# Reshaping a nanobody interface against a phage peptidase

The starting design was a nanobody (VHH) modelled against a putative peptidase from an unclassified Caudoviricetes phage, where it lay across a patch of loops and short stretches of strand.

Target sequence: MIPVVGPVVQNPSIRHPAVDIACIPGSEVRAMANGHGTFHWDHDMGWVFTQGNISISHLDHKGVDRFYTVGEVISACGSTGRLSAGPHVHIEGPPEVLSRF

Starting nanobody: QVQLQESGGGLVQAGGSLRLSCAASGTDFRTNIFGWYRQAPGKEREFVAAIDSNGRTGYADSVKGRFTISRDNAKNTVYLQMNSLKPEDTAVYYCAVADVSGGRGYYDVYWGQGTQVTVSS

Here is the predicted structure of the unmutated complex.
């Protein structure tokens, strides 16, 4: 499941164990898995959605903590947090999730 | 430098159709993400649809199945085909582009001036 429309702008590496996807502000970001998802604020990463081993950062706003199914809207593309210089999402997760991009 | 010009708005009765166009210049279309947004009076601007350089599309749930975004790279133009229009679709519609040629975290979003769509019952 592709969580947001946009190109990969940074691939996983030792210094960046994540995928960064550029996206247009406010575009919908969707759950990549089934399971309970929670949101928290991080100074560097902004609004962060966590679902099991998967996290999606720099979200536009806090969504609702609840169970999500794959494809449900969790939040929107944002640029929140100190480390974001422009609209994108930062996705962390296990190798099988990161290889989907 | 980057310029976006929307067209195709107007007055239409519920159930009708309109096609919006957005002509773009001053940006590299091979790496761009285009989007359509709308803003009704007294409300915040909201996402409608997006299309990336690979042709992948995404839609707000409220317009899925009724609206289609497309692009013509030869004309540097993005379209929004709006079918089965409802009064709640009434808004100023804005085209936007995210130019991602600047690398990770370094890109700008540019906005058009907007075109009014009014759906009467």

Binding was never measured, and every structure and outcome here came from computational prediction. Residues are numbered sequentially along each chain, not by an antibody scheme.

The nanobody's Ile33, in CDR1, rested on target Gly6, Pro7 and Ala22 through Ile24, while framework residues Tyr37 and Phe47 covered target Ile24 through Ser27. CDR2 met target Val5 and Gly6, and framework Asp61 formed a salt bridge with target Arg30. From CDR3, Tyr107 lay against target Ala22, Gly86 and Pro87.

Each variant was built on and compared with the reference, the best design up to that point.

## 1. Tyrosine 107 to tryptophan

This CDR3 swap increased predicted affinity, and the variant became the reference. Tryptophan kept the contacts with target Ala22, Gly86 and Pro87 but gave up tyrosine's hydrogen bonds to the backbone of Cys23 and Pro87. Binder Tyr106 also eased off target Ala85. These losses do not explain the gain, but suggest that those hydrogen bonds were dispensable.

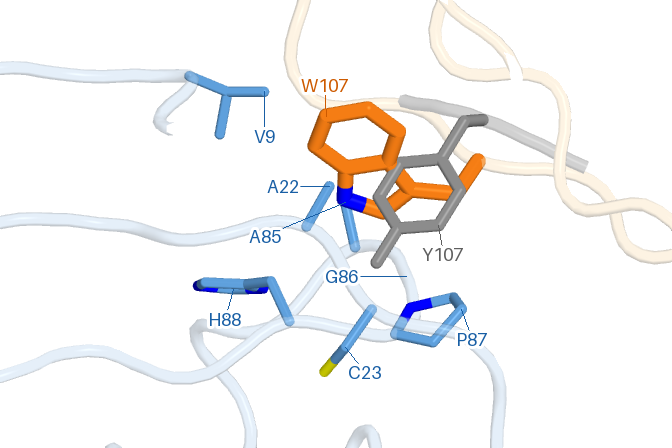
Tyrosine 107 (gray) to tryptophan (orange), with target residues including Ala22, Gly86 and Pro87 in blue. Throughout, dashed lines are the polar contacts of just the one model drawn; the discussion ignores those that don't recur across predictions.

## 2. Threonine 57 to proline and tyrosine 106 to tryptophan

The pair left predicted affinity about unchanged and was not kept. In CDR2, proline only grazed target Val5, as threonine had. In CDR3, Tyr106 had brushed target Ala85, whereas tryptophan found no lasting partner. Neither position contributed much contact in this reference.

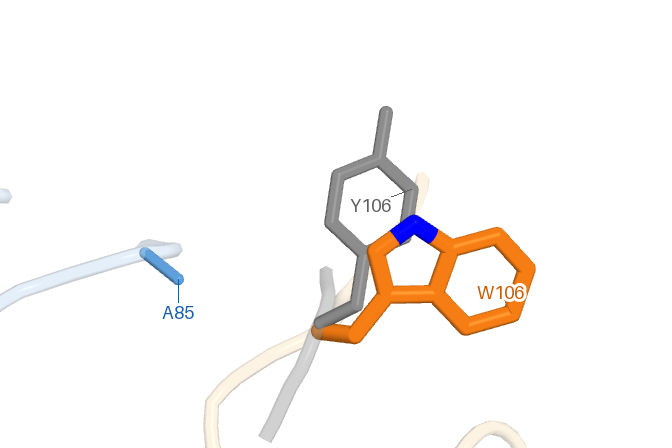
Tyrosine 106 to tryptophan, shown with target Ala85.

## 3. Isoleucine 33 to leucine and glycine 58 to serine

This variant scored below the reference. Leucine retained target Pro7, Cys23 and Ile24 but traded Ala22 for Gly6, while Ser58 in CDR2 settled against target Val5. Elsewhere, binder Ala50 reached target Ile24, binder Val100 left target Ala22, and a salt bridge to target Glu28 replaced the one to Arg30. Neither swap could be blamed individually.

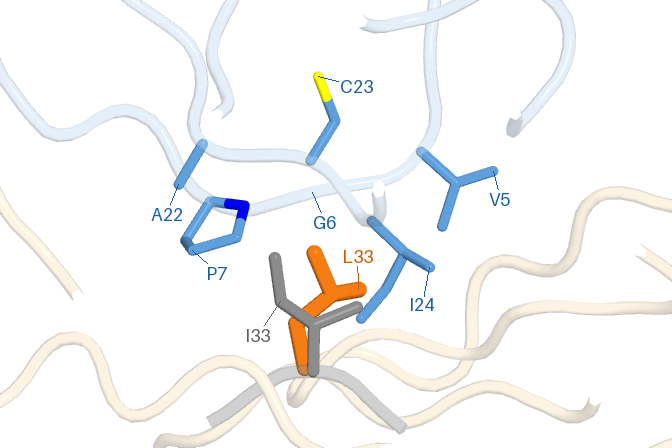
Isoleucine 33 to leucine, near target Gly6, Pro7, Ala22 and Ile24.

## 4. Isoleucine 33 to proline

The swap was predicted to diminish binding. Isoleucine had spanned target Pro7, Ala22, Cys23 and Ile24, but the variant could not be placed reliably, so its contacts were unknown. Proline's shorter reach or constrained backbone may have been a poor fit in this particular sequence.

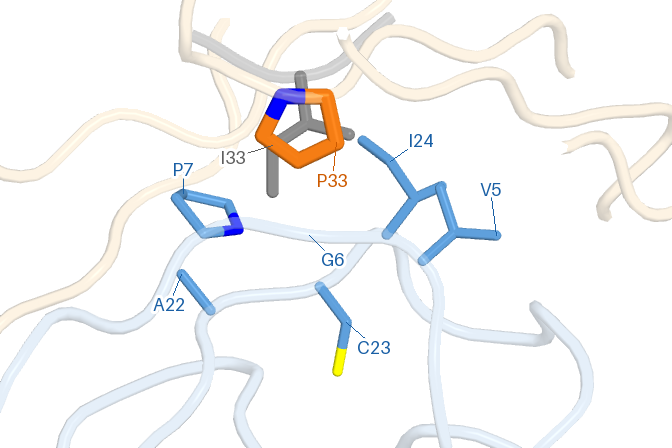
Isoleucine 33 to proline, with target Pro7, Ala22, Cys23 and Ile24.

## 5. Glycine 35 to methionine and valine 97 to phenylalanine

Together these swaps brought a large predicted loss. Gly35 in CDR1 and Val97 in CDR3 had each only skimmed target Ile24, and no dependable binding arrangement emerged for the variant. Either larger side chain may have crowded the interface or the nanobody's own fold.

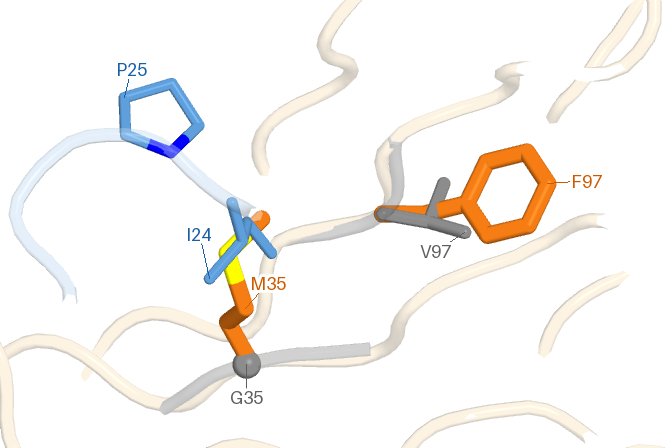
Glycine 35 to methionine and valine 97 to phenylalanine, overlaid on the reference pose beside target Ile24 and Pro25.

## 6. Tryptophan 107 to asparagine

Predicted affinity decreased with asparagine. Where tryptophan had covered target Ala22, Gly86 and Pro87, the small polar side chain made only glancing contact with Ala85. This largely nonpolar patch appeared to need a hydrophobic partner.

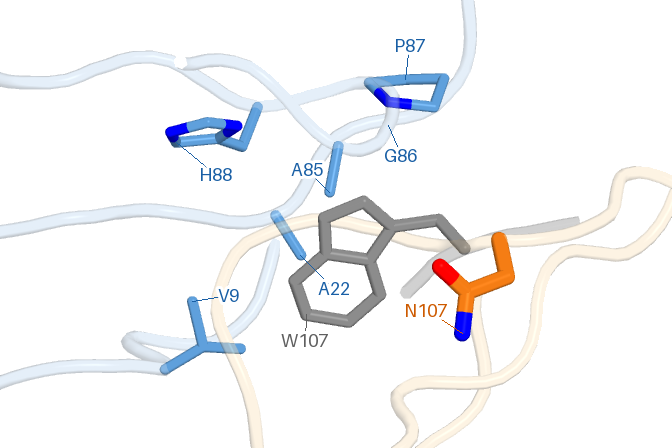
Tryptophan 107 to asparagine, near target Ala22, Ala85, Gly86 and Pro87.

## 7. Tryptophan 107 to isoleucine

Isoleucine was predicted to boost binding and was carried forward. It preserved the packing against target Ala22, Gly86 and Pro87, and its backbone formed a hydrogen bond with that of Ala85. Binder Tyr106 and Val109 gained contact with target Ala85 and Pro87 respectively, although binder Asp61 lost its salt bridge and Val100 left target Ala22. Side chains branched at the beta carbon favor an extended backbone, which may have helped align the new bond.

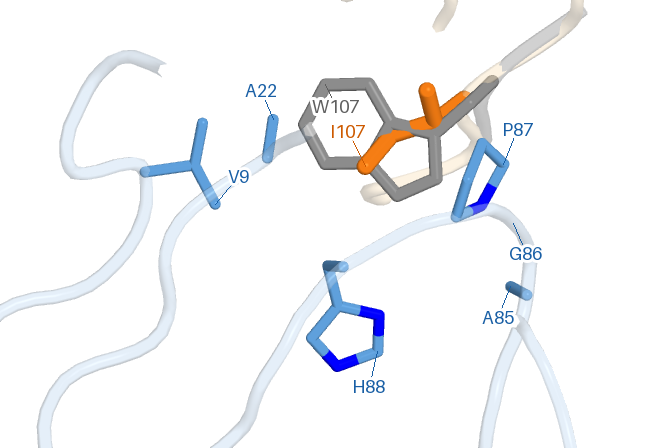
Tryptophan 107 to isoleucine, with target Ala22 and Ala85 through His88.

## 8. Alanine 98 to valine and isoleucine 107 to tyrosine

This CDR3 pair scored about level with the reference, which stayed in place. Val98 kept alanine's contact with target Ile24 and added Pro87. Tyr107 reached target Val9 and His88 but lost Ala22 and the backbone bond to Ala85. Gains and losses may have cancelled.

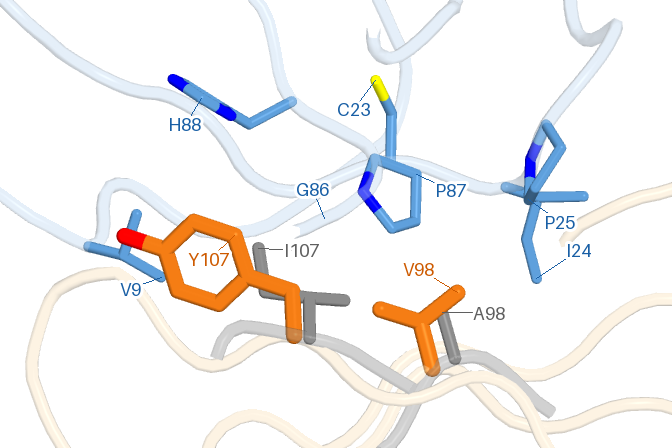
Alanine 98 to valine and isoleucine 107 to tyrosine, near target Val9, Ile24, Pro87 and His88.

## 9. Phenylalanine 34 to asparagine

The result of this CDR1 swap was a predicted loss. Both residues made only marginal contact with target Ile24, yet binder Ile107 lost its backbone bond to target Ala85, while binder Asp61 gained a hydrogen bond to target Glu28. Position 34 usually faces a nanobody's core, so a polar replacement may have unsettled the loops from beneath.

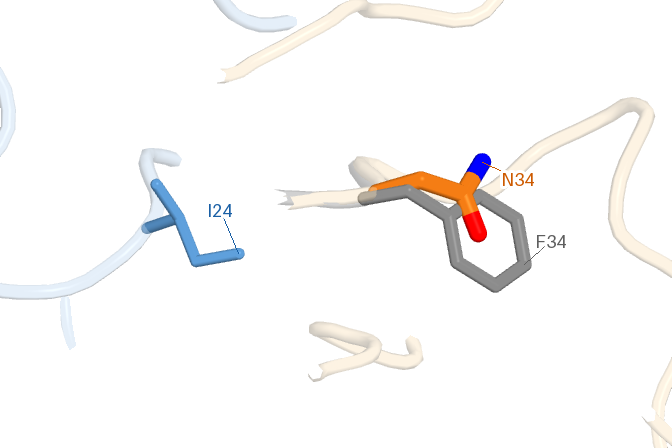
Phenylalanine 34 to asparagine, shown with target Ile24.

## 10. Isoleucine 107 to leucine

The leucine variant scored below the reference. It still touched target Ala22 and Pro87 and added Cys23, but lost Gly86 and the Ala85 backbone bond. Binder Ile33, Asp52 and Val109 also shed contacts, though Asp61 regained its salt bridge. Since leucine and isoleucine are isomers, shape probably mattered more than size.

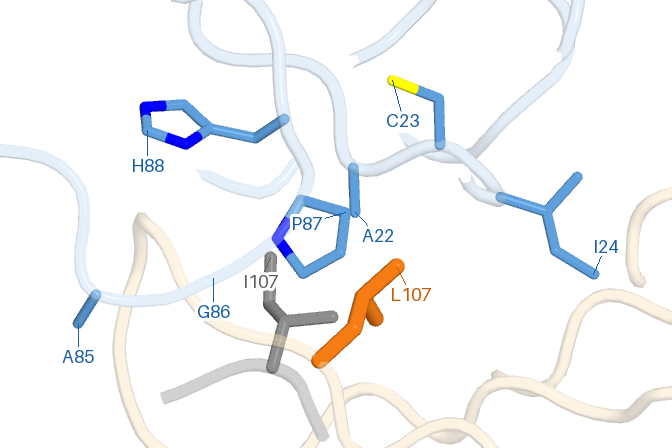
Isoleucine 107 to leucine, beside target Ala22, Cys23, Ala85 and Pro87.

## 11. Isoleucine 33 to arginine

Predicted affinity decreased sharply. Isoleucine had rested on target Pro7, Ala22 and Cys23, and the arginine variant yielded no trustworthy placement. A long, charged side chain would probably be costly to bury against that nonpolar surface.

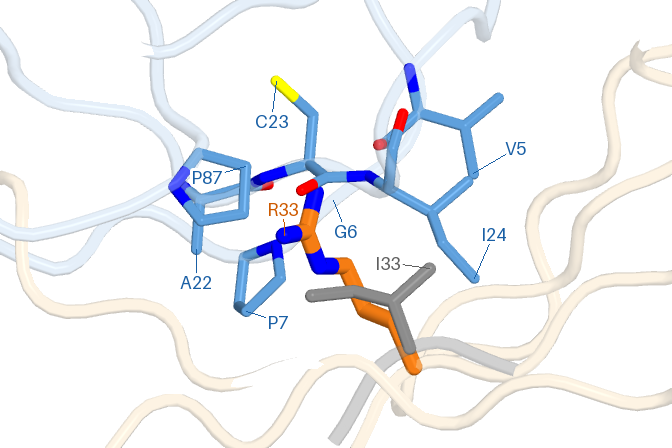
Isoleucine 33 to arginine, overlaid on the reference pose near target Pro7, Ala22 and Cys23.

## 12. Isoleucine 107 to valine

Valine made little difference to predicted binding, so isoleucine stayed. The shorter side chain lost target Ala22 but kept Gly86, Pro87 and the backbone bond to Ala85. Valine is also beta-branched, which supported the idea that this shape suited the site.

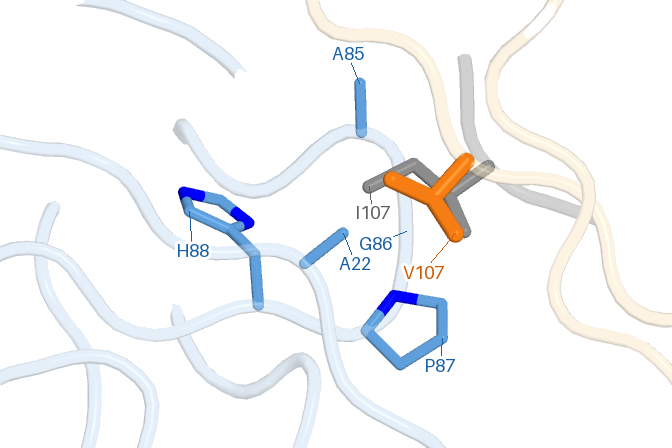
Isoleucine 107 to valine, with target Ala22, Ala85, Gly86 and Pro87.

## 13. Isoleucine 33 to proline and glycine 58 to serine

This pair produced a large predicted gain and became the reference. Pro33 lay against target Pro7 and Ile24, giving up Ala22 and Cys23. Whereas Gly58 had hardly reached target Val5, serine contacted Ser27 and hydrogen-bonded to Glu28, including its backbone. Binder Ala50 and Arg104 also picked up target Ile24 and Gln10 respectively.

Proline alone, and serine paired with Leu33, had both scored below an earlier reference carrying Trp107. The benefit therefore seemed to depend on the combination, on Ile107, or on both.

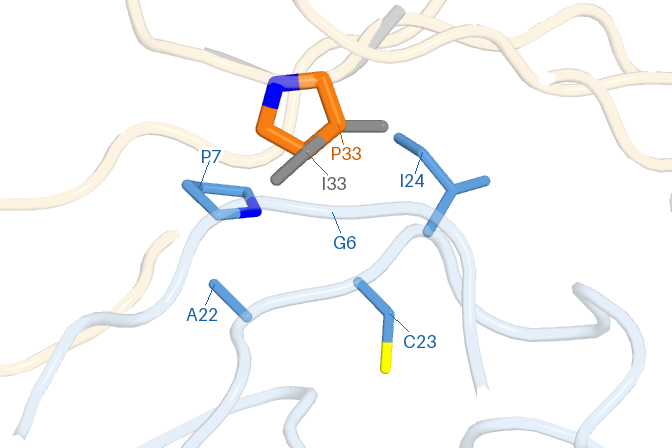
Isoleucine 33 to proline, beside target Gly6, Pro7 and Ala22 through Ile24.

## 14. Valine 109 to leucine

This CDR3 variant scored above the reference and replaced it. Leucine kept valine's contact with target Pro25 and released Pro87, while binder Pro33 gained target Cys23. A subtle reseating may have helped, though the contacts offered no clear explanation.

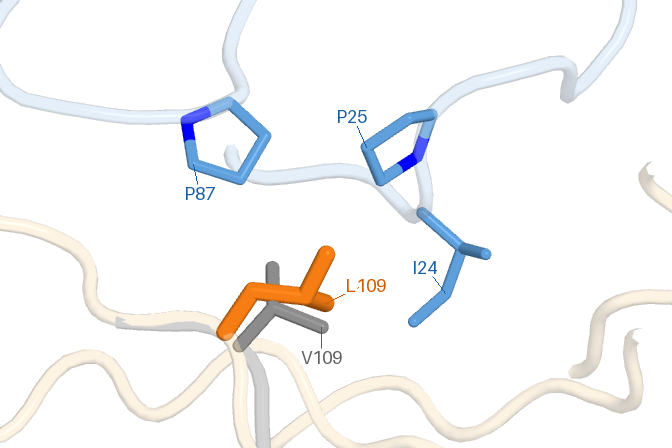
Valine 109 to leucine, with target Ile24, Pro25 and Pro87.

## 15. Tyrosine 106 to arginine and isoleucine 107 to tyrosine

These swaps were predicted to diminish binding. Arg106 barely reached target Ala85, where tyrosine had rested. Tyr107 gained target Val9 but lost Ala22 and the Ala85 backbone bond, and binder Pro33 slipped off target Cys23. Either swap could have contributed.

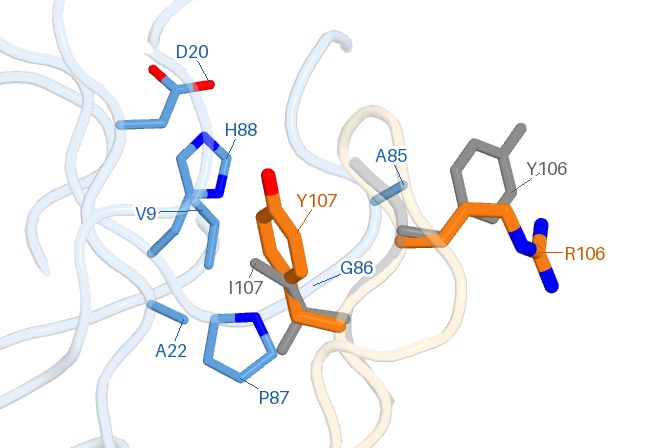
Tyrosine 106 to arginine and isoleucine 107 to tyrosine, near target Val9, Ala22 and Ala85 through His88.

## 16. Isoleucine 107 to tyrosine

On its own, tyrosine gave a predicted loss. It added target Val9 but surrendered Pro87 and the Ala85 backbone bond, and binder Pro33 again left target Cys23. Arg106 was thus not needed for a decline, and the missing backbone bond was a plausible cause.

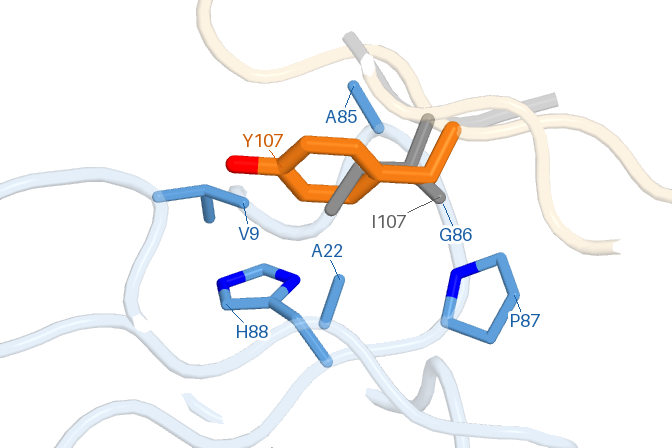
Isoleucine 107 to tyrosine, with target Val9, Ala22, Ala85 and Pro87.

## The final design and what the target favors

The best design was variant 14, which scored far above the start and carried Pro33, Ser58, Ile107 and Leu109 in a confidently predicted interface.

Final nanobody: QVQLQESGGGLVQAGGSLRLSCAASGTDFRTNPFGWYRQAPGKEREFVAAIDSNGRTSYADSVKGRFTISRDNAKNTVYLQMNSLKPEDTAVYYCAVADVSGGRGYIDLYWGQGTQVTVSS

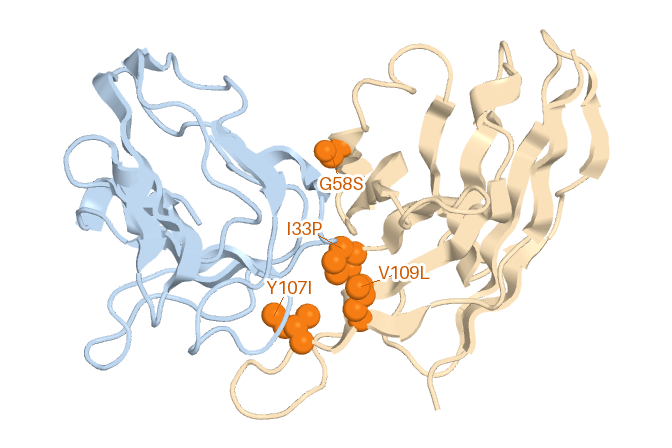
The final complex, with the target pale blue, the nanobody pale orange and side chains that differ from the start as orange spheres.

The predictions favored nonpolar cover over target Pro7 and Cys23 through Pro25, supplied by binder Pro33, Tyr37, Phe47, Ala50 and Leu109. At binder position 107, they preferred a beta-branched hydrophobic residue lying on target Gly86 and Pro87, with its backbone bonded to Ala85. Polar contacts flanked this core: binder Asp52 and Arg56 bonded to the backbone of target Gly6, while binder Ser58 and Lys64 engaged target Glu28.

They disfavored arginine at binder position 33, asparagine at 34 or 107, and added bulk at 35 and 97 together. Leucine or tyrosine alone was also a poorer choice than Ile107. Pro33 and Ser58 were favored only together and alongside Ile107, so the predictions support keeping them as a set.